Researcher: The target is a DUF3168 domain-containing protein from Cyclobacteriaceae.

Target sequence: MIEEHIYKILSEDVKISNIFSDNIQPLSGKKNTLPVLLYQVFQVDSEQDKGGKELKNEYVLRLHLFSEKYFDVAKAVLDLKELLHGKEIVEDNEIIVDLIRFDSFKDEYQEKAELFNRTMDFRLFKY

Starting binder: NDEDLKDLSERELLILAAIASVIDRTDPNADEDDKIVFTTYAAYGGISKKSKEKFLKKLKKFLQ

Predicted structure:
């Protein structure tokens, strides 16, 4: 499953692990321990263009980063983009994801909680 | 015990409200009342006992 591969990639990367330690979780593991990286993968519906050309099914990888320190989320965005953008996911000669493409991010400050957060989207293609 | 949120500090509840509000804002299937409750608590905290109880009930469901 794509989620298991995403966890392995994130948790084994030294730069990401230096920021989040073992606090890299799917959305079902939502806890208040900080800093935290929460991730989800969901499939986007196929669309056809006017010529009836069917687009391949694709996924979005969404990452939510939360920290009390600005630098954690700012560095993590750069490190995650370097780690994932332009990459494929292969296991035992099987292509799991053909291409990962950085899409966008939004940053916010949660004033009452005094948290910096960034939400990043990557597009995942499987042909 | 893991579901008993009454033992969490206000700081911890604010962190969870912030996280829940961000996640629910990006989910088109999330209940609109949940979005309002999480966003309100993230912004203002528990102004009254009744508003805090409403928040805790929804947070418990969200964490399941």
């Amino acid at each position: 499953m794509i989620e298991e591969h995403i966890y392995k990639i994130l948790s084994e990367d030294v730069k990401i692990s230096n920021i989040f330690s073992d606090n890299i979780q799917p959305l079902s593991g939502k806890k208040n321990t900080l800093p935290v990286l929460l991730y989800q993968v969901f499939q986007v519906d196929s669309e056809q263009d006017k010529g009836g050309k069917e687009l391949k099914n694709e996924y979005v990888l969404r990452l939510h980063l939360f920290s009390e320190k600005y630098f954690d989320v700012a560095k993590a965005v750069l490190d995650l983009k370097e780690l994932l953008h332009g990459k494929e996911i292969v296991e035992d000669n099987e292509i799991i994801v053909d291409l990962i493409r950085f899409d966008s991010f939004k940053d916010e400050y949660q004033e009452k909680a005094e948290l910096f957060n960034r939400t990043m989207d990557f597009r995942l293609f499987k042909y | 015990n893991d579901e008993d949120l009454k033992d969490l500090s206000e700081r911890e509840l604010l962190i969870l409200a912030a996280i829940a509000s961000v996640i629910d804002r990006t989910d088109p299937n999330a209940d609109e009342d949940d979005k309002i409750v999480f966003t309100t608590y993230a912004a203002y905290g528990g102004i009254s006992k009744k508003s805090k109880e409403k928040f805790l009930k929804k947070l418990k469901k969200f964490l399941q």

Modeller: All structures and outcomes here are computed rather than measured, with each effect drawn from comparing predicted interfaces.

Researcher: What happens to binding when the starting binder takes the swaps I19->L/L63->Y?

Modeller: It is predicted to fall, so the start remains the current lead. In the binder's first helix, L19 keeps isoleucine's contact with target F66 and adds L38. Y63, in the third helix, newly grazes target G29 and K31. These contacts don't explain the decline.

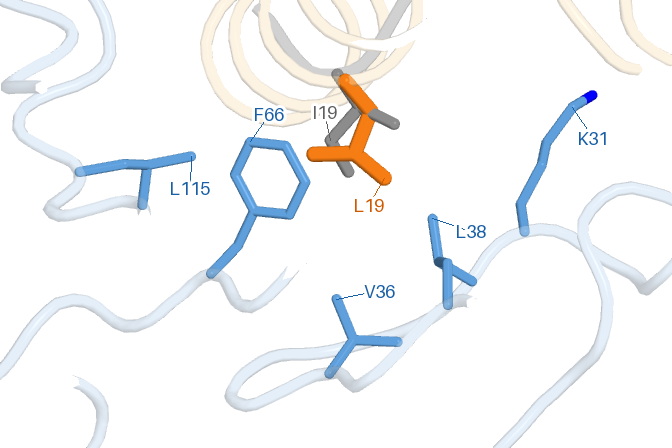
Binder I19->L near target L38 and F66, with the old side chain gray, the new one orange and target residues blue. Throughout, dashed lines are the polar contacts of just the one model drawn; the text counts only contacts that most of the models share.

Researcher: Does A18->M/R25->W/L63->F make it bind better?

Modeller: No, predicted binding is far worse, with no reliable placement on the target. In the current lead, A18 sits against target Q110 and R25 forms a salt bridge with target E108. Methionine may crowd the first site, and tryptophan cannot supply the charge for the second.

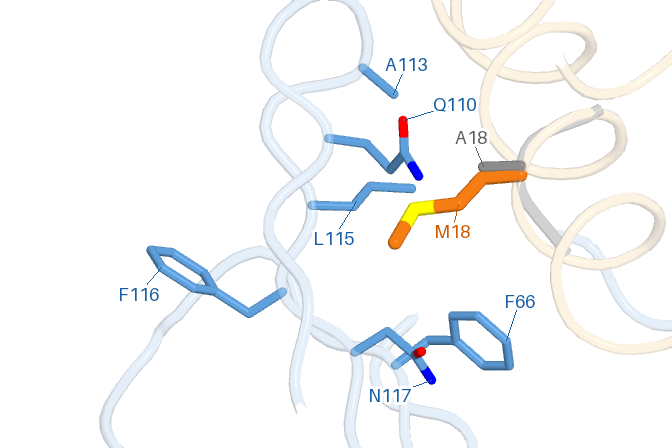
Binder A18->M with target Q110, A113 and L115.

Researcher: What is the expected outcome of E12->Y/A18->M?

Modeller: Probably greatly diminished binding, again without a dependable complex. Binder E12 has no lasting target contact to lose, so suspicion falls on the longer side chain at 18, though it isn't tested alone.

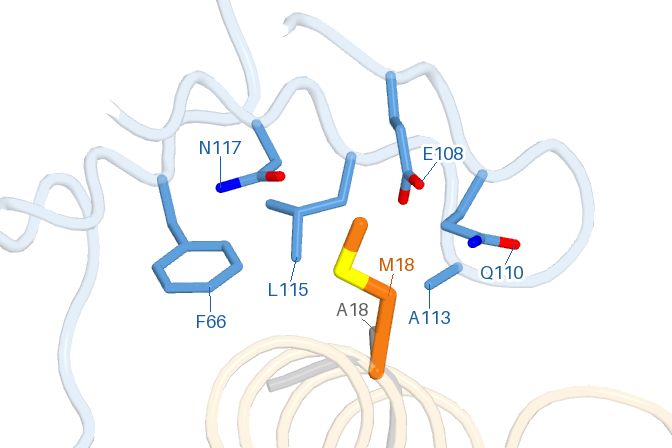
Binder A18->M with target F66, Q110 and N117.

Researcher: Is binding enhanced by V22->S/E32->Q/Y44->Q?

Modeller: No, it is predicted to be essentially unaltered, and the swaps are dropped. Like valine, S22 meets target F66, and its hydroxyl adds a hydrogen bond to target N117. That may offset lost nonpolar contact, including binder I15's with target L115. In the second helix, position 32 stays clear and 44 still only brushes target K112.

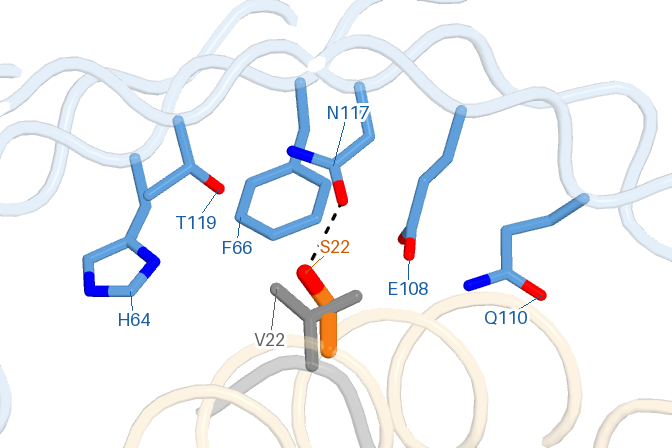
Binder V22->S near target F66 and N117.

Researcher: What's the verdict on I23->D/A42->E?

Modeller: Unfavorable: far weaker predicted binding, and no trustworthy arrangement. Binder I23 normally rests against target L27 and H64, while A42 only skims target K112. Putting a carboxylate against leucine is plausibly the greater cost, since it gives up water for a nonpolar neighbour.

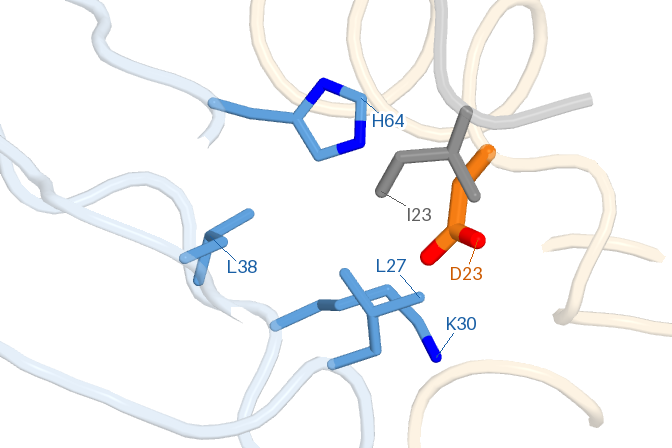
Binder I23->D, laid onto the earlier design's pose, near target L27 and H64.

Researcher: Does I23->V/Y44->Q bind more or less avidly than the current lead?

Modeller: About equally, by prediction, so the lead stays. V23 preserves the contacts with target L27 and H64, suggesting that a smaller hydrophobic side chain suffices. Q44 remains at the fringe of target K112.

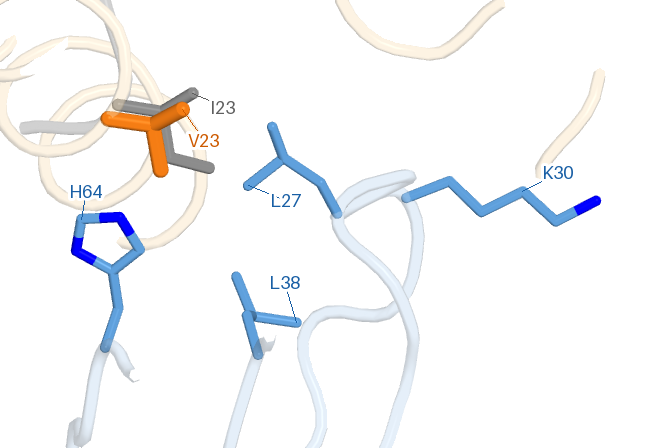
Binder I23->V near target L27 and H64.

Researcher: What happens with E12->L/A18->L?

Modeller: Binding likely drops sharply, and the model cannot settle on a complex. Both methionine and leucine at binder position 18 now accompany large losses. I infer little room beside target Q110, although other swaps are present each time.

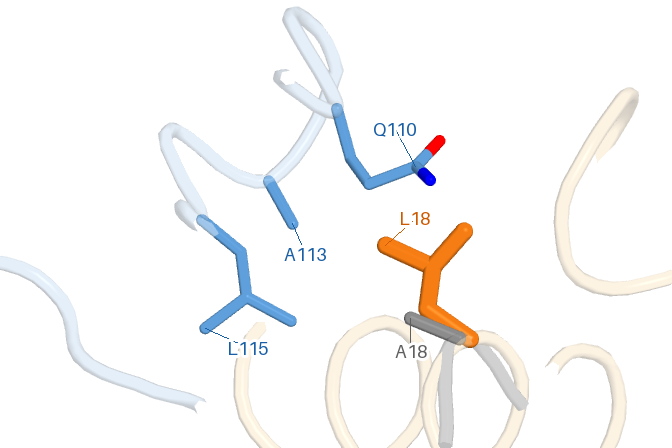
Binder A18->L with target Q110, A113 and L115.

Researcher: Does I23->T/R25->H/G45->A improve binding?

Modeller: No, it is predicted to bind worse. H25, shorter than arginine and mostly neutral, loses the salt bridge to target E108. T23 still reaches target L27 and H64 but is more polar, and either change could hurt. Loop position 45 keeps its glancing contact with target K112.

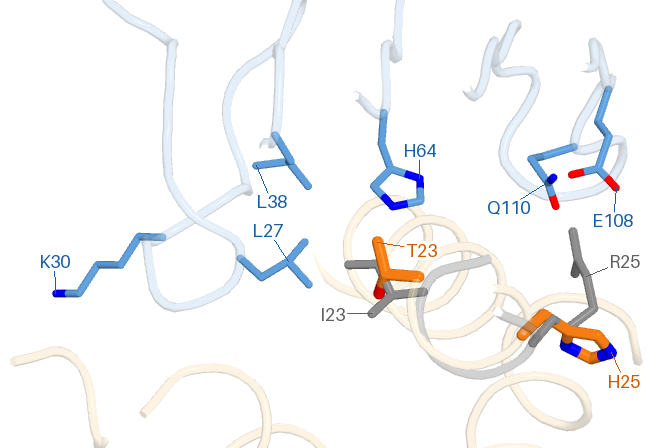
Binder I23->T/R25->H near target L27, H64 and E108.

Researcher: What should we expect from L14->Q/A42->D/G45->D?

Modeller: Probably diminished binding. Binder L14 lies against target K112 and A113, whereas Q14 retains only A113. Neither aspartate forms a salt bridge with K112; both just brush it. Binder V22 gains contact with target Q110, apparently too little to compensate.

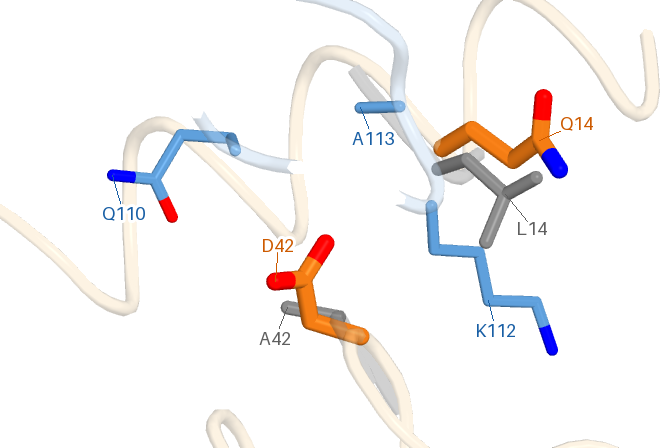
Binder L14->Q/A42->D near target K112 and A113.

Researcher: Is binding enhanced by R25->K/T26->W?

Modeller: Yes, the prediction improves, and this becomes the current lead. K25 maintains the salt bridge with target E108. W26 keeps threonine's backbone hydrogen bond to target R62 and its contacts with R62 and H64, while extending to K106 and T119. Binder V22 also picks up target N117. The broad indole ring covering more strand surface is a plausible cause, though the swaps aren't separated.

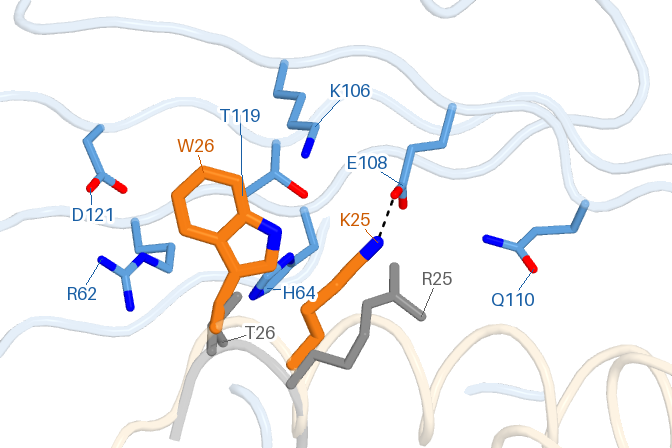
Binder R25->K/T26->W near target R62, H64, K106, E108 and T119.

Researcher: What's the verdict on V22->I/Y44->H/G46->A?

Modeller: Favorable: stronger predicted binding, and all three swaps carry into a new current lead. I22, one carbon larger than valine, keeps target F66 and N117 and reaches E108, suggesting a fuller fit. H44 still grazes target K112, and A46 has no sustained target contact, but either could contribute through the binder's shape.

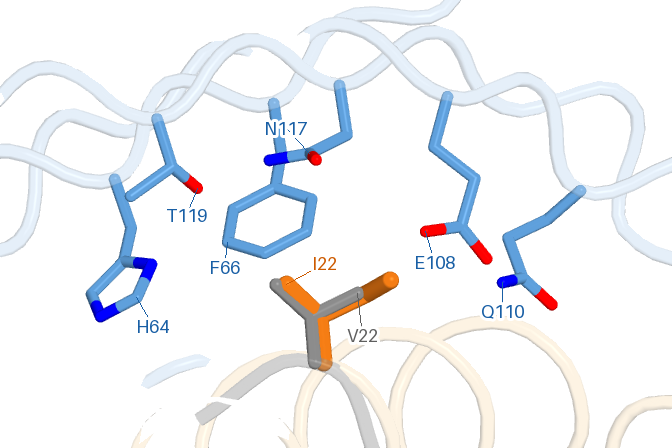
Binder V22->I near target F66, E108 and N117.

Researcher: Does L14->E/I22->T/H44->Q bind more or less avidly?

Modeller: Less avidly, as modelled. E14 gains a salt bridge with target K112 but loses A113. T22 keeps target F66 and hydrogen-bonds to Q110, yet gives up E108 and N117. Binder I15 regains target L115, and Q44 stays peripheral. The new polar bonds apparently don't repay the lost packing.

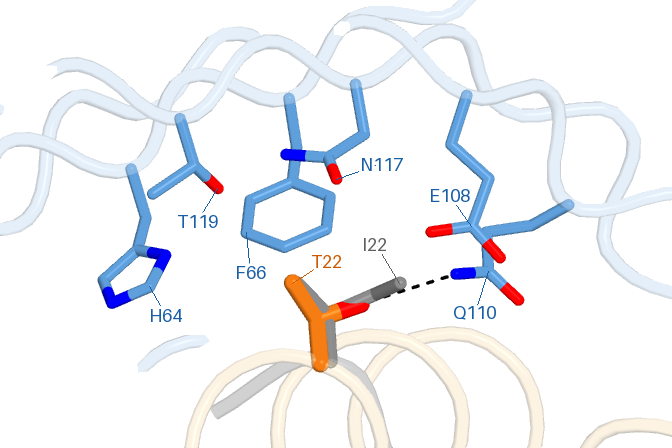
Binder I22->T near target F66, Q110 and N117.

Researcher: What happens with W26->Q/H44->L/F62->P?

Modeller: Binding likely falls steeply, with no credible docking. The binder loses the tryptophan spanning target R62 to T119, along with the phenylalanine that lies against target K31. Proline may also disrupt the third helix. Position 44 has only a marginal contact at stake.

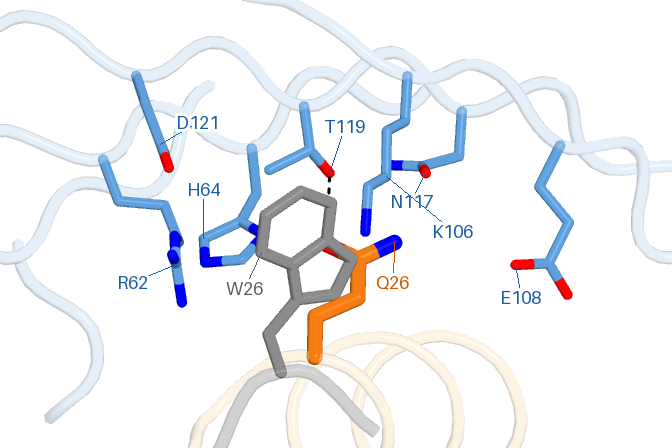
Binder W26->Q with target R62, H64, K106 and T119.

Researcher: Does G45->L/L63->E make it bind better?

Modeller: No, predicted binding is far worse. L45 loses glycine's light touch on target K112, and position 63 shifts from grazing target K31 to grazing S28. Such faint contacts don't explain the loss; the binder's own fold might be disturbed.

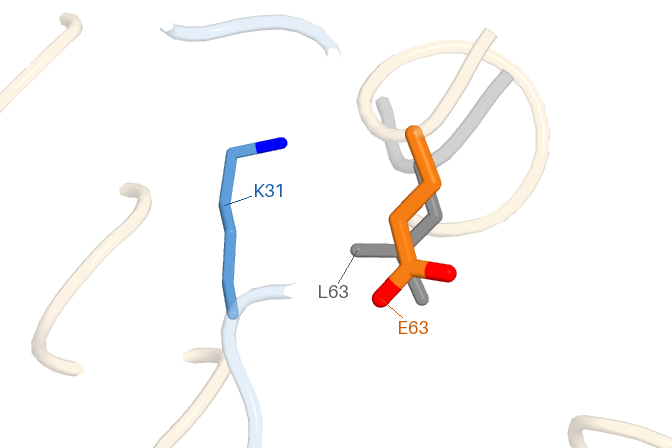
Binder L63->E near target K31.

Researcher: What is the expected outcome of I22->V/K25->R/W26->T?

Modeller: Probably much diminished binding. These swaps restore the starting residues. V22 retains only target F66, and T26 loses target K106 and T119. R25 still pairs with target E108 but lies near the like-charged K106. Although binder I15 recovers target L115, the result supports the value of I22, K25 and W26 as a group.

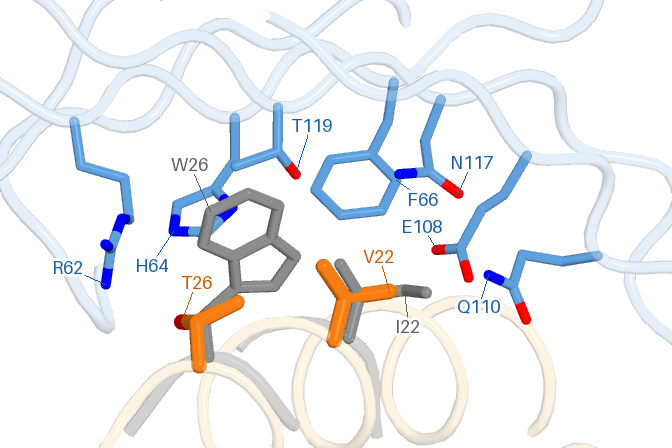
Binder I22->V/W26->T near target R62, H64, F66 and T119.

Researcher: Is binding enhanced by N1->K/I19->V/K25->L?

Modeller: No, it is predicted to diminish. Uncharged L25 loses target E108, as histidine did, again pointing to the salt bridge. V19 keeps target F66 and adds K31, so its role is unclear. Binder position 1 stays away from the interface.

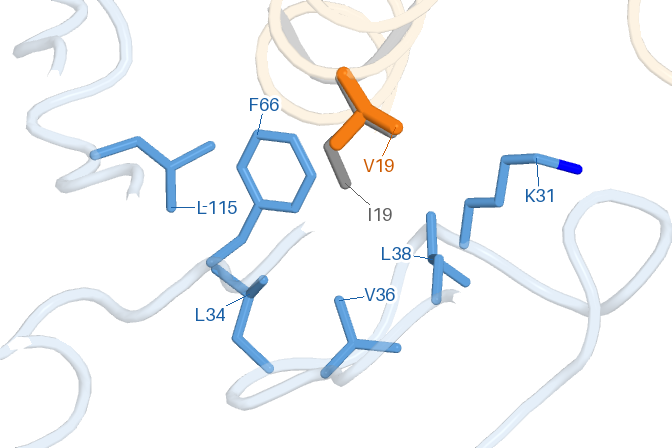
Binder I19->V near target K31 and F66.

Researcher: What's the verdict on R11->H/F62->N?

Modeller: Unfavorable: much weaker predicted binding, with the placement uncertain. In the current lead, R11 forms a salt bridge with target E68 and a hydrogen bond to the backbone of A113. Histidine probably lacks the reach and charge for that, while N62 removes the aromatic ring beside target K31.

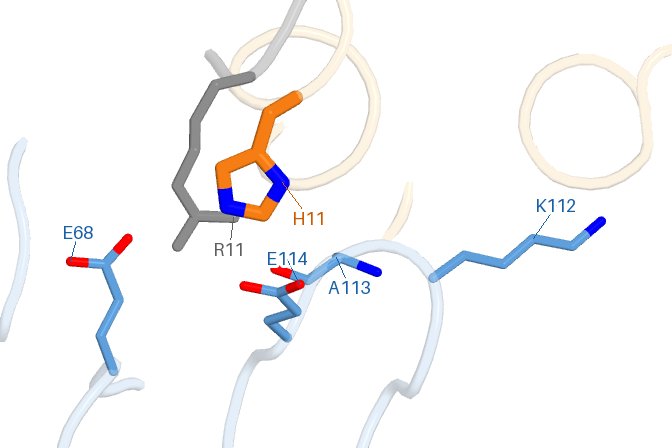
Binder R11->H with target E68 and A113.

Researcher: Which design is best overall?

Modeller: The one from trial 11, carrying V22->I/R25->K/T26->W/Y44->H/G46->A. It is predicted to bind far better than the start, with a confidently modelled interface.

Final binder: NDEDLKDLSERELLILAAIASIIDKWDPNADEDDKIVFTTYAAHGAISKKSKEKFLKKLKKFLQ

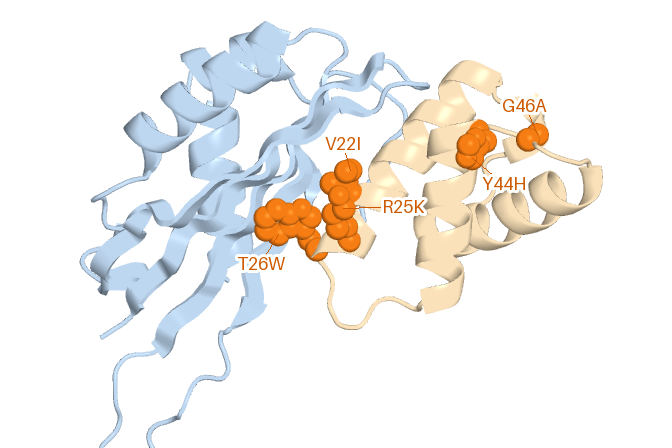
The final complex, target pale blue and binder pale orange, with side chains that differ from the start as orange spheres.

Researcher: What does this target want from a binder?

Modeller: The predictions favor a largely hydrophobic first helix laid across the target's strands and neighbouring loops. Binder L14 meets target K112 and A113, I15 meets L34, L16 meets K31 and N32, and I19 meets F66. Isoleucine suits binder position 22, isoleucine or valine suits 23, and tryptophan at 26 covers target R62, H64, K106 and T119. Positive side chains flank this patch, with binder R11 pairing with target E68 and K25 with E108. From the third helix, F62 rests against target K31.

The predictions argue against bulk at binder position 18, a negative charge at 23, losing the positive charges at 11 or 25, and polar replacements for L14, W26 or F62. Acidic swaps near target K112 bring no predicted gain, and even the peripheral G45 and L63 deserve caution. Since every trial combines swaps, these single-position preferences remain inferences.